# Reshaping a nanobody's interface with PaaD

The starting design is a 116-residue nanobody modelled against PaaD, a phenylacetic acid degradation protein from Bacillaceae. Every structure here is a computed model, and every binding outcome is predicted from those models rather than measured.

Target sequence: MNKAIFDFMSNDPFARSLGMSITSVEEGFAKLSMTVDDSMVNFHGAMHGGVIFALADSAFALASNSYGSVAVGINVSMNFIKAAMPGDKLIAEASEVSKNFKLGIYQMKVKNESGDLIATAEGMVYRKKDKFGELV

Starting nanobody: EVKLVESGGGLVQPGGSLRLSCAASGSDSNLFVMGWYRQTPGKQRDLVADIIIYGDTDYGDSVKGRFTISRDNTKNTVYLQMNSLKPEDTAVYYCYGLNIGQPPYWGQGTQVTVSS

Structure prediction before any mutation:
């Protein structure tokens, strides 16, 4: 993993505001975690689906941009499988399913520490010529 | 099978304009990405511009601000408006189309010549 690319992507104020921690990023793969706090619940008292999406989306962005070329998310589809509750630690992984020079497909899984599947998602990116994380 | 038919190439003076068109036909002609590469003799093809079905675009550095790509999804056709043409824009321009999981489709190429 190129350090300049990693440093650029790790500076994410939104992900930081939700307490996300990057566990690993490799070309086409990312793993990160967060803990559900009391402010992240829906009106049923379970983790808001929007926060589950944010976690999976962050993994998707890291995995797809891990090559240093700008990759723009253009579609994401998510299935919510099991509720998460305040105090749960969630782990999201994004893995590359397919890639060519303009398009990439990624699969995301969100699990709790017990290995229960919380959500799945699939996303597509449009890969652009623009680069980032280059040394000045 | 997808067939790409290019048109609009030719000879133009420096500073002039040309508009290229490329129509896709055949089964699976709903191409997610359509665009243009160009090639000069002895060199590899370089990206000119492409556009996805949702309208987002990508441009090669040397053409930004001078060329505009667009598409008409109802006609499966992509257009390249080339303005402020320079002698270094002289090349064979190849239309291409791409979907995930398939090899790219290429047109036959159309010559653009910018004569100083």
């Amino acid at each position: 993993m190129n350090k300049a690319i990693f440093d650029f992507m790790s500076n994410d104020p939104f992900a930081r505001s939700l307490g996300m921690s990057i566990t690993s990023v490799e070309e086409g793969f990312a793993k990160l975690s967060m803990t559900v706090d009391d402010s992240m619940v829906n009106f049923h008292g379970a983790m808001h689906g929007g926060v589950i999406f944010a976690l999976a989306d962050s993994a998707f962005a890291l995995a797809s941009n891990s090559y240093g070329s700008v990759a723009v998310g253009i579609n994401v589809s998510m299935n919510f499988i099991k509720a998460a509750m305040p105090g749960d630690k969630l782990i999201a992984e994004a893995s590359e399913v397919s890639k060519n020079f303009k398009l990439g497909i990624y699969q995301m899984k969100v699990k709790n520490e017990s290995g229960d599947l919380i959500a799945t998602a699939e996303g597509m990116v449009y890969r652009k010529k623009d680069k980032f994380g280059e040394l000045v | 099978e997808v067939k790409l038919v290019e048109s609009g190439g030719g000879l133009v003076q420096p500073g002039g304009s040309l508009r290229l068109s490329c129509a896709a036909s055949g089964s699976d002609s709903n191409l997610f990405v359509m665009g243009w590469y160009r090639q000069t003799p002895g060199k590899q093809r370089d990206l000119v511009a492409d556009i996805i079905i949702y309208g987002d675009t990508d441009y090669g550095d040397s053409v930004k601000g001078r060329f505009t790509i667009s598409r008409d999804n109802t006609k499966n056709t992509v257009y390249l408006q080339m303005n402020s043409l320079k002698p270094e824009d002289t090349a064979v321009y190849y239309c291409y189309g791409l979907n995930i999981g398939q090899p790219p489709y290429w047109g036959q190429g159309t010559q653009v010549t910018v004569s100083s």

Residues are numbered sequentially along each chain, not by an antibody scheme.

The nanobody lies across several target strands and their neighbouring loops. In CDR1, F32 rests against the target's I74, L103 and M124, while V33 meets its K102 and L103. In CDR2, D50 and D58 both form salt bridges with target K102 and hydrogen bonds with target Y126. In CDR3, Y96 and L98 lean on the target loop around F101, and I100 covers the target's S98, L103 and I105.

Each mutant is built on the best design so far, called the reference, and compared with it. Swaps always name binder positions.

## CDR3 and CDR2 against the strands

For the I100N mutant, we'd expect weaker binding than the starting design's. The asparagine still touches the target's L103 and I105, and it forms a hydrogen bond with target S98. That bond probably fails to repay the cost of placing a polar amide against greasy side chains. The starting design remains the reference.

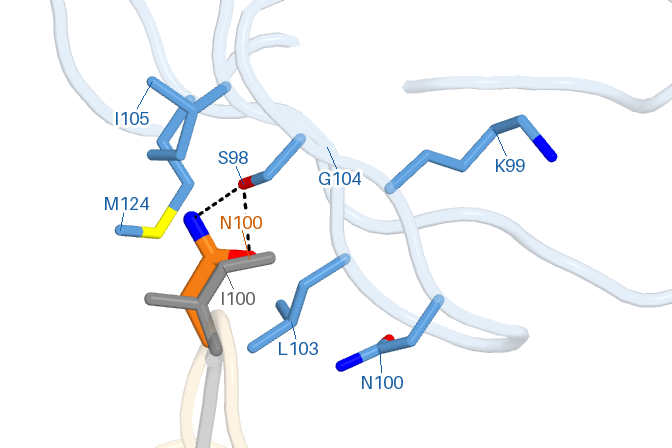
I100N beside target S98, L103 and I105, with the old side chain in gray, the new one in orange and target residues in blue. Dashes in these pictures mark polar contacts in a single prediction; the text follows the consensus of the predictions, so the two can differ.

With I52T+Y96F+L98N+I100P, predicted engagement of the target intensifies. Binder P100 keeps target L103 and I105 and trades S98 for M124, giving it a more hydrophobic set of partners. Binder N98 touches less of the target loop than leucine does but hydrogen-bonds to the backbone of K102, a residue that binder F96 now also reaches. The smaller T52 keeps target Y126 and releases I74, which binder Y54 picks up.

Binder D56 and K64 lose their salt bridges to target K128 and D130, so those pairings appear dispensable. No single swap can take the credit, and all four carry forward as the new reference.

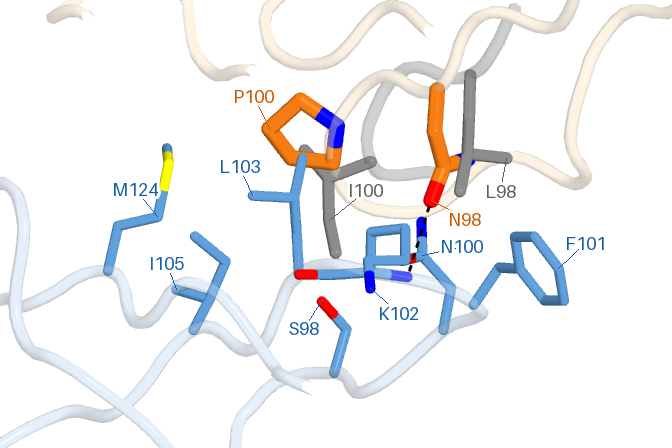
I100P and L98N with target F101, K102, L103, I105 and M124.

Think of D56Y+T57V as a neutral change for predicted binding. The tyrosine adds target I74 to the existing contact with Y126, while position 57 loses its backbone hydrogen bond with target K128. The gain and loss may cancel, or both may matter little. The reference stays.

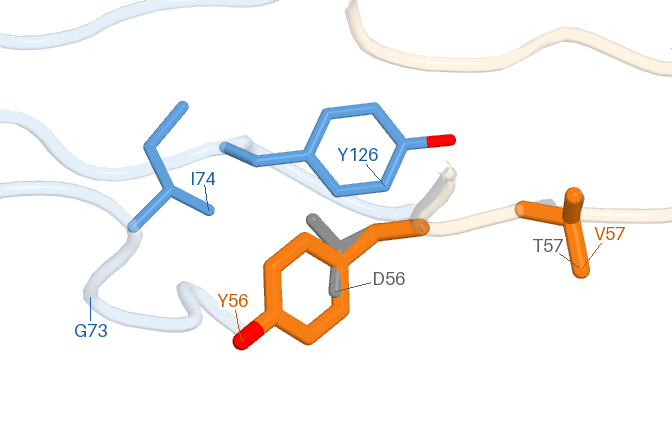
D56Y and T57V near target G73, I74 and Y126.

The I53L+Y54F+P100F+G101F mutant is predicted to bind far less tightly than the reference. The new CDR3 rings touch more of the target, with position 100 adding G104 and position 101 reaching V97, S98 and I105. Binder position 54 loses its hydroxyl and a hydrogen bond to target N75, and position 53 has no lasting contact either way.

Replacing proline and glycine with bulky aromatics may distort the loop, though the contacts alone do not explain so large a drop. Covering more surface does not guarantee a better design, and these swaps are discarded.

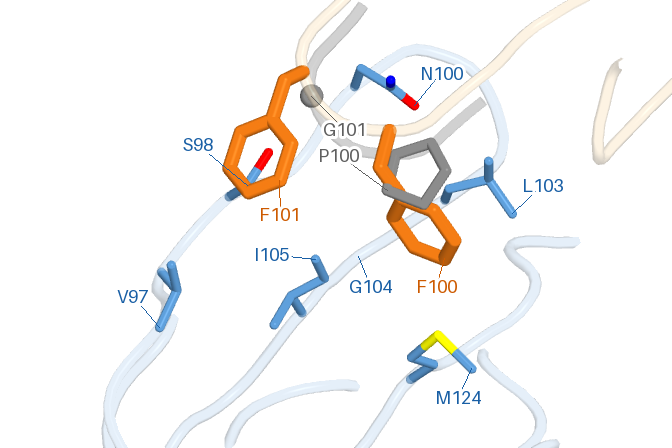
P100F and G101F alongside target V97, S98, L103, G104, I105 and M124.

The computed effect of T52Y+D58S on affinity is strongly detrimental. Tyrosine at 52 reaches target I74, while binder Y54 loses its contact there. Serine at 58 retains only a contact with target K128, giving up the salt bridge to K102 and the hydrogen bonds with Y126 and K129. Losing that network is a likely cause, although the larger residue at 52 may contribute. Neither swap is kept.

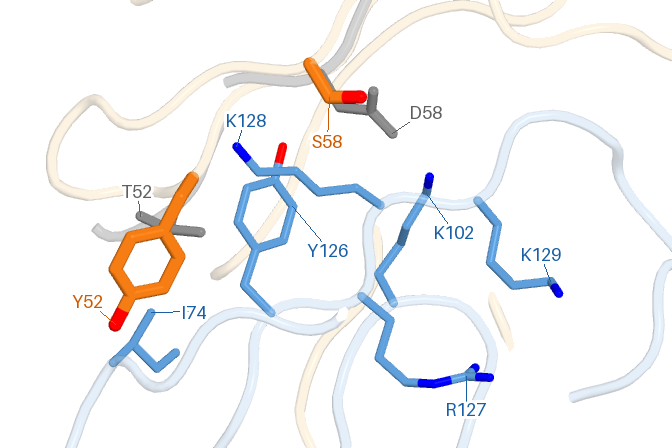
D58S and T52Y among target I74, K102, Y126, K128 and K129.

## Around the target's K102 and L103

F32W+D50G sends predicted binding far below the reference's. The model cannot place this mutant reliably, so there are no new contacts to read. In the reference, binder F32 lies against target L103 and M124, and binder D50 holds target K102 and Y126. Glycine removes the charge needed for the salt bridge, and tryptophan may be too large for its site. Either could be responsible, and both are dropped.

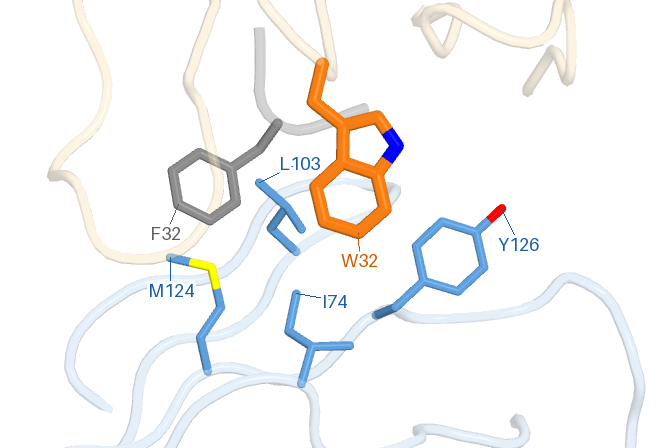
F32W with target I74, L103, M124 and Y126.

For F32V+F96Y+N98L+P100V, we'd expect binding on par with the reference's. Both valines keep target L103 but lose M124. Leucine at 98 exchanges the hydrogen bond to target K102 for broader contact along that loop, tyrosine at 96 keeps target F101, and binder K64 regains its salt bridge with target D130. The surface seems to accept more than one arrangement of mostly nonpolar side chains. The reference is unchanged.

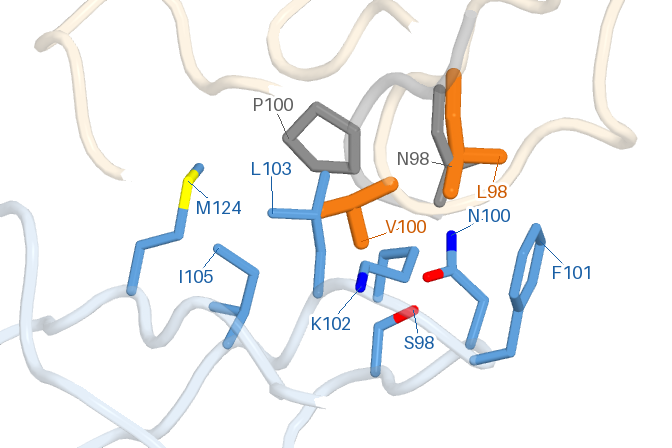
P100V and N98L facing target N100, F101, K102, L103 and I105.

With T57V alone, modelled engagement persists unchanged. Here the backbone hydrogen bond with target K128 survives, which makes sense for a bond that does not use the threonine side chain. Since the earlier pair containing this swap is also neutral, the hydroxyl seems to matter little. The reference keeps T57.

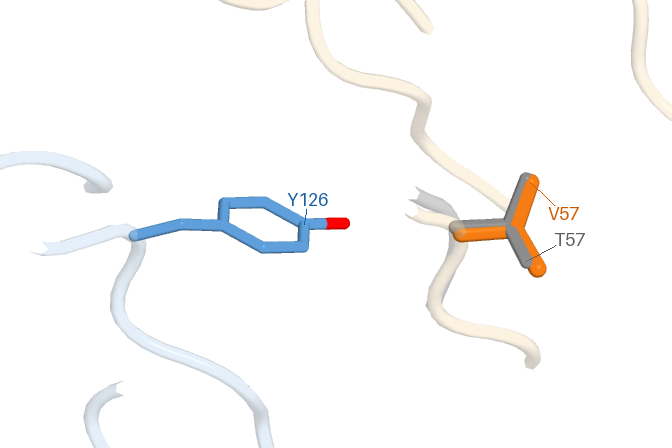
T57V next to target Y126.

Think of F32I as a predicted upgrade to binding. Isoleucine stays against target L103 and gives up the ring's contact with M124, so the contacts do not explain the gain. A compact, branched side chain may simply fit more comfortably here. Because this swap comes alone, it earns the credit, and I32 enters the reference.

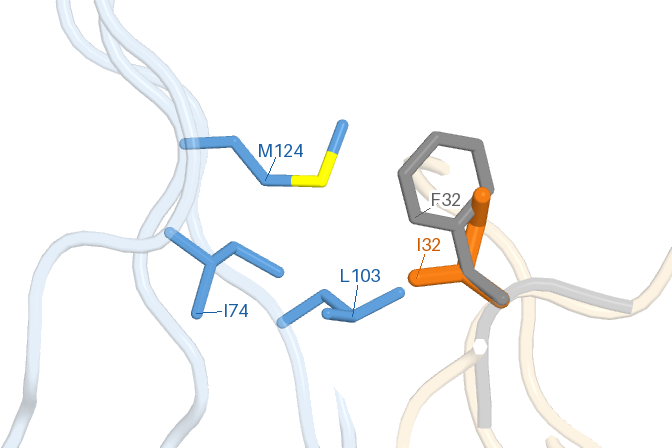
F32I beside target I74, L103 and M124.

The D58E mutant is expected to bind about as tightly as the reference. Glutamate preserves the salt bridge with target K102 and the hydrogen bonds with Y126 and K129. Nearby, binder T57 loses its hydrogen bond with target K128, and binder D61 its salt bridge with target K129, at no evident net cost. Either acid seems to serve, and D58 stays.

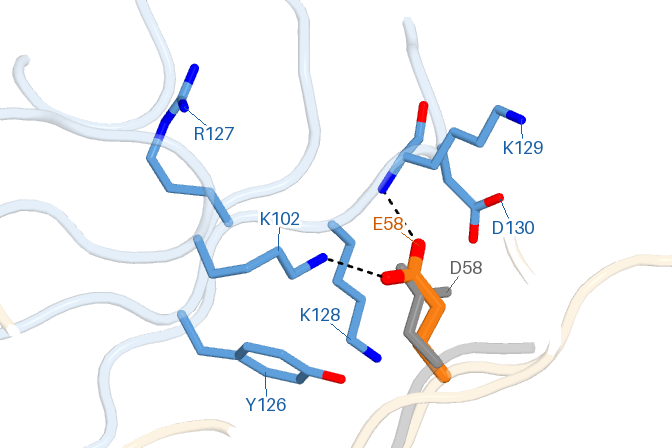
D58E among target K102, Y126, K128, K129 and D130.

The predicted effect of N98G+G101A on affinity is detrimental. Glycine at 98 loses both the packing and the hydrogen bond to target K102, and only grazes L103. Alanine at 101, like the glycine before it, hardly reaches target S98 and N100. Binder V33 also loses target Y126, and binder W106 loses target F101. The contacts point toward position 98, though either swap could alter the loop's flexibility. The pair is set aside.

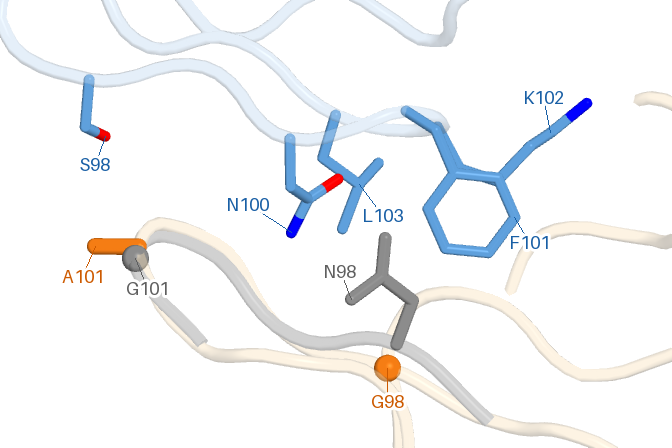
N98G and G101A near target S98, N100, F101, K102 and L103.

V33T takes computed binding down relative to the reference. Valine touches target K102, L103 and Y126, whereas threonine keeps only K102. The two side chains have nearly the same shape, with a hydroxyl replacing a methyl group, so the result suggests that this spot needs nonpolar character. V33 is retained.

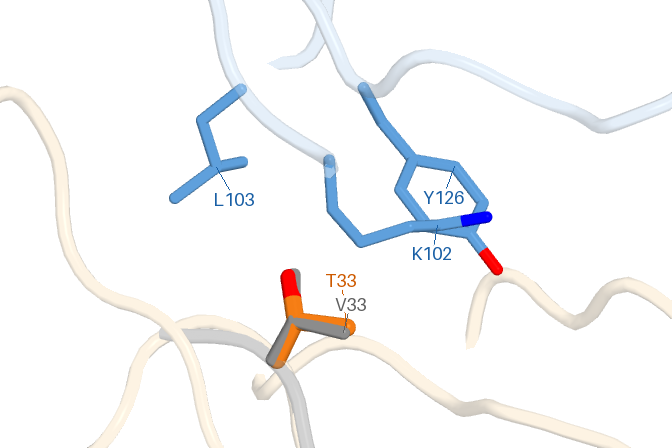
V33T with target K102, L103 and Y126.

## The target's lysines and the surface around Y126

For D50E+Y54D+Y59R+F96Y, we'd expect much weaker binding than the reference's. No trustworthy pose emerges, so any explanation rests on the old contacts. A longer acid at 50 may misalign the bonds to target K102 and Y126. Aspartate at 54 puts a charge where a ring meets target I74, and arginine at 59 adds positive charge near target K129. Tyrosine at 96 has already appeared in a neutral mutant, making it a less likely culprit. None of these swaps carries forward.

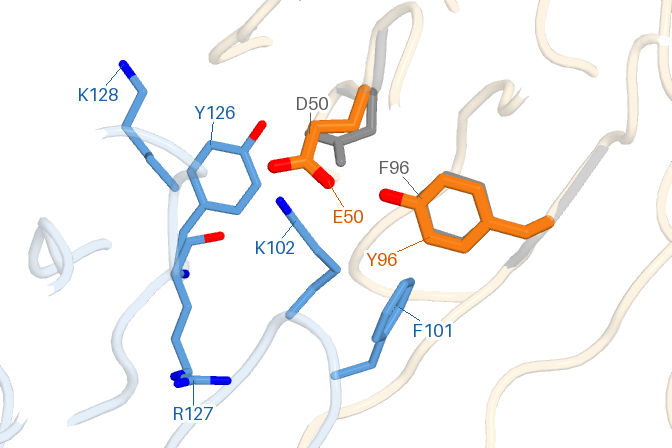
D50E and F96Y, laid onto the reference's pose, with target F101, K102, Y126 and K128.

With D58K+N98L, predicted engagement wanes sharply. Lysine at 58 finds a salt bridge with target D130 but loses the one to K102, along with its contacts to K128 and K129. Leucine at 98 spreads along the target loop without hydrogen-bonding to K102, and binder D50 loses its backbone hydrogen bond with target Y126. Since L98 is tolerated in another combination, the charge reversal is the likelier cause. The reference stands.

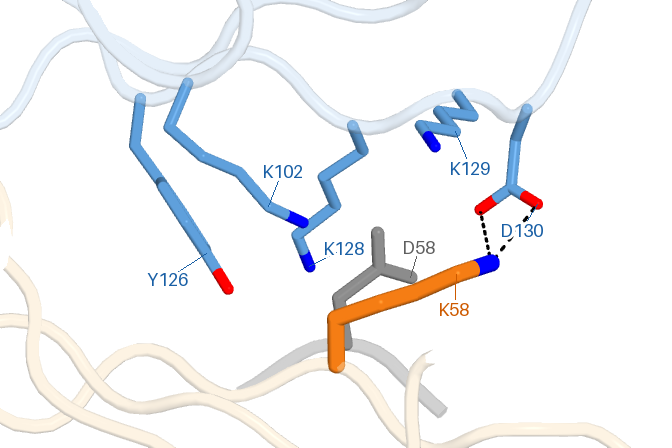
D58K among target K102, Y126, K128, K129 and D130.

Think of V33Y+G101S as a large downgrade to predicted binding. The model finds no dependable way to seat this mutant. In the reference, binder V33 nestles among target K102, L103 and Y126, while binder G101 only skims the target. A tyrosine that overfills the valine's space is a plausible explanation, but the serine is not tested separately. Both swaps are rejected.

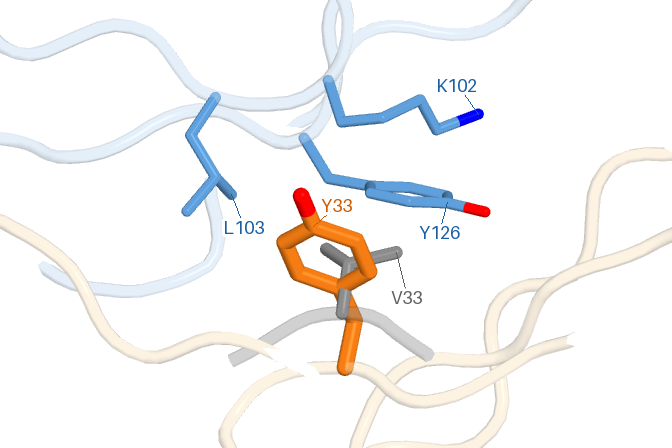
V33Y beside target K102, L103 and Y126.

The D58Y+N98E mutant is predicted to hold the target far less tightly than the reference does. Glutamate at 98 hydrogen-bonds to the backbone of target F101 and K102, and tyrosine at 58 lies along target K128, K129 and D130. However, position 58 loses its salt bridge to K102 and its hydrogen bond to K129. Binder Y37 also loses target F101, and binder D61 its salt bridge to target K129. Once again a large drop accompanies removal of the acid at 58, and the reference is retained.

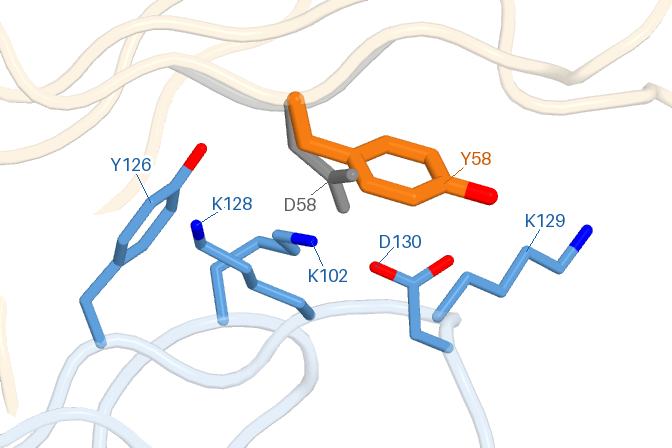
D58Y with target K102, Y126, K128, K129 and D130.

The expected effect of L31F+D56M on affinity is beneficial. Aspartate at 56 touches only target Y126, whereas methionine extends across V72, I74 and Y126. A flexible, nonpolar chain plausibly suits this patch, and it reaches V72, which the tyrosine in the neutral D56Y+T57V mutant does not. Binder position 31 makes no persistent target contact before or after. That favors M56 as the explanation, although an indirect effect of F31 cannot be excluded. Both swaps are kept.

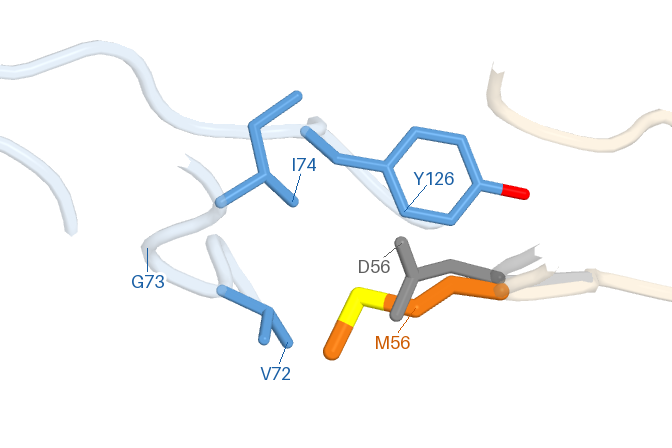
D56M against target V72, G73, I74 and Y126.

## The whole interface

The best design is this last mutant, which carries L31F+F32I+I52T+D56M+Y96F+L98N+I100P relative to the start. It is predicted to bind far better than the starting design, and its interface is modelled with confidence.

Final nanobody: EVKLVESGGGLVQPGGSLRLSCAASGSDSNFIVMGWYRQTPGKQRDLVADITIYGMTDYGDSVKGRFTISRDNTKNTVYLQMNSLKPEDTAVYYCFGNNPGQPPYWGQGTQVTVSS

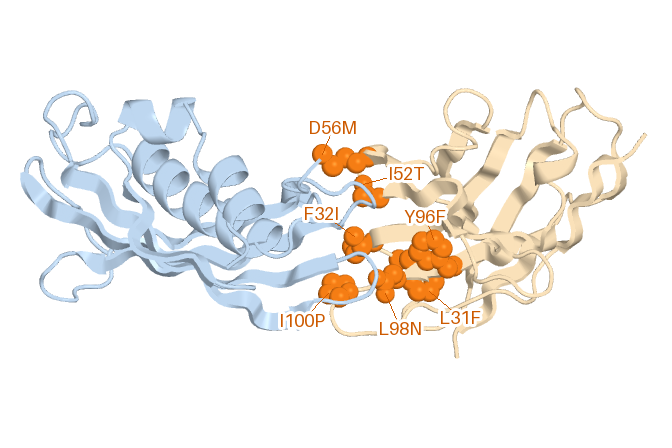
The final complex, with the target in pale blue, the binder in pale orange and the side chains that differ from the start as orange spheres.

The predictions favor acidic side chains at binder positions 50 and 58, where they pair with target K102 and support hydrogen bonds around Y126. Position 58 accepts aspartate or glutamate. Every mutant that removes its acid, or changes D50, fares far worse, though each also carries other swaps.

Around that charged centre, the predictions favor modestly sized nonpolar residues: isoleucine at 32 and valine at 33 against target L103, proline at 100 over target L103, I105 and M124, and methionine at 56 across target V72, I74 and Y126. Aromatic residues at binder positions 37, 96 and 106 meet target F101, and binder Y54 covers target I74. Asparagine at 98 bonds to the target's backbone, with leucine workable in at least one combination.

The changes to avoid, on these predictions, are polar swaps at binder positions 33 and 100 and loss of either central acid. Combined swaps also argue, less directly, against glycine at 98 and against adding bulkier aromatic rings at 32, 33, 52, 100 or 101.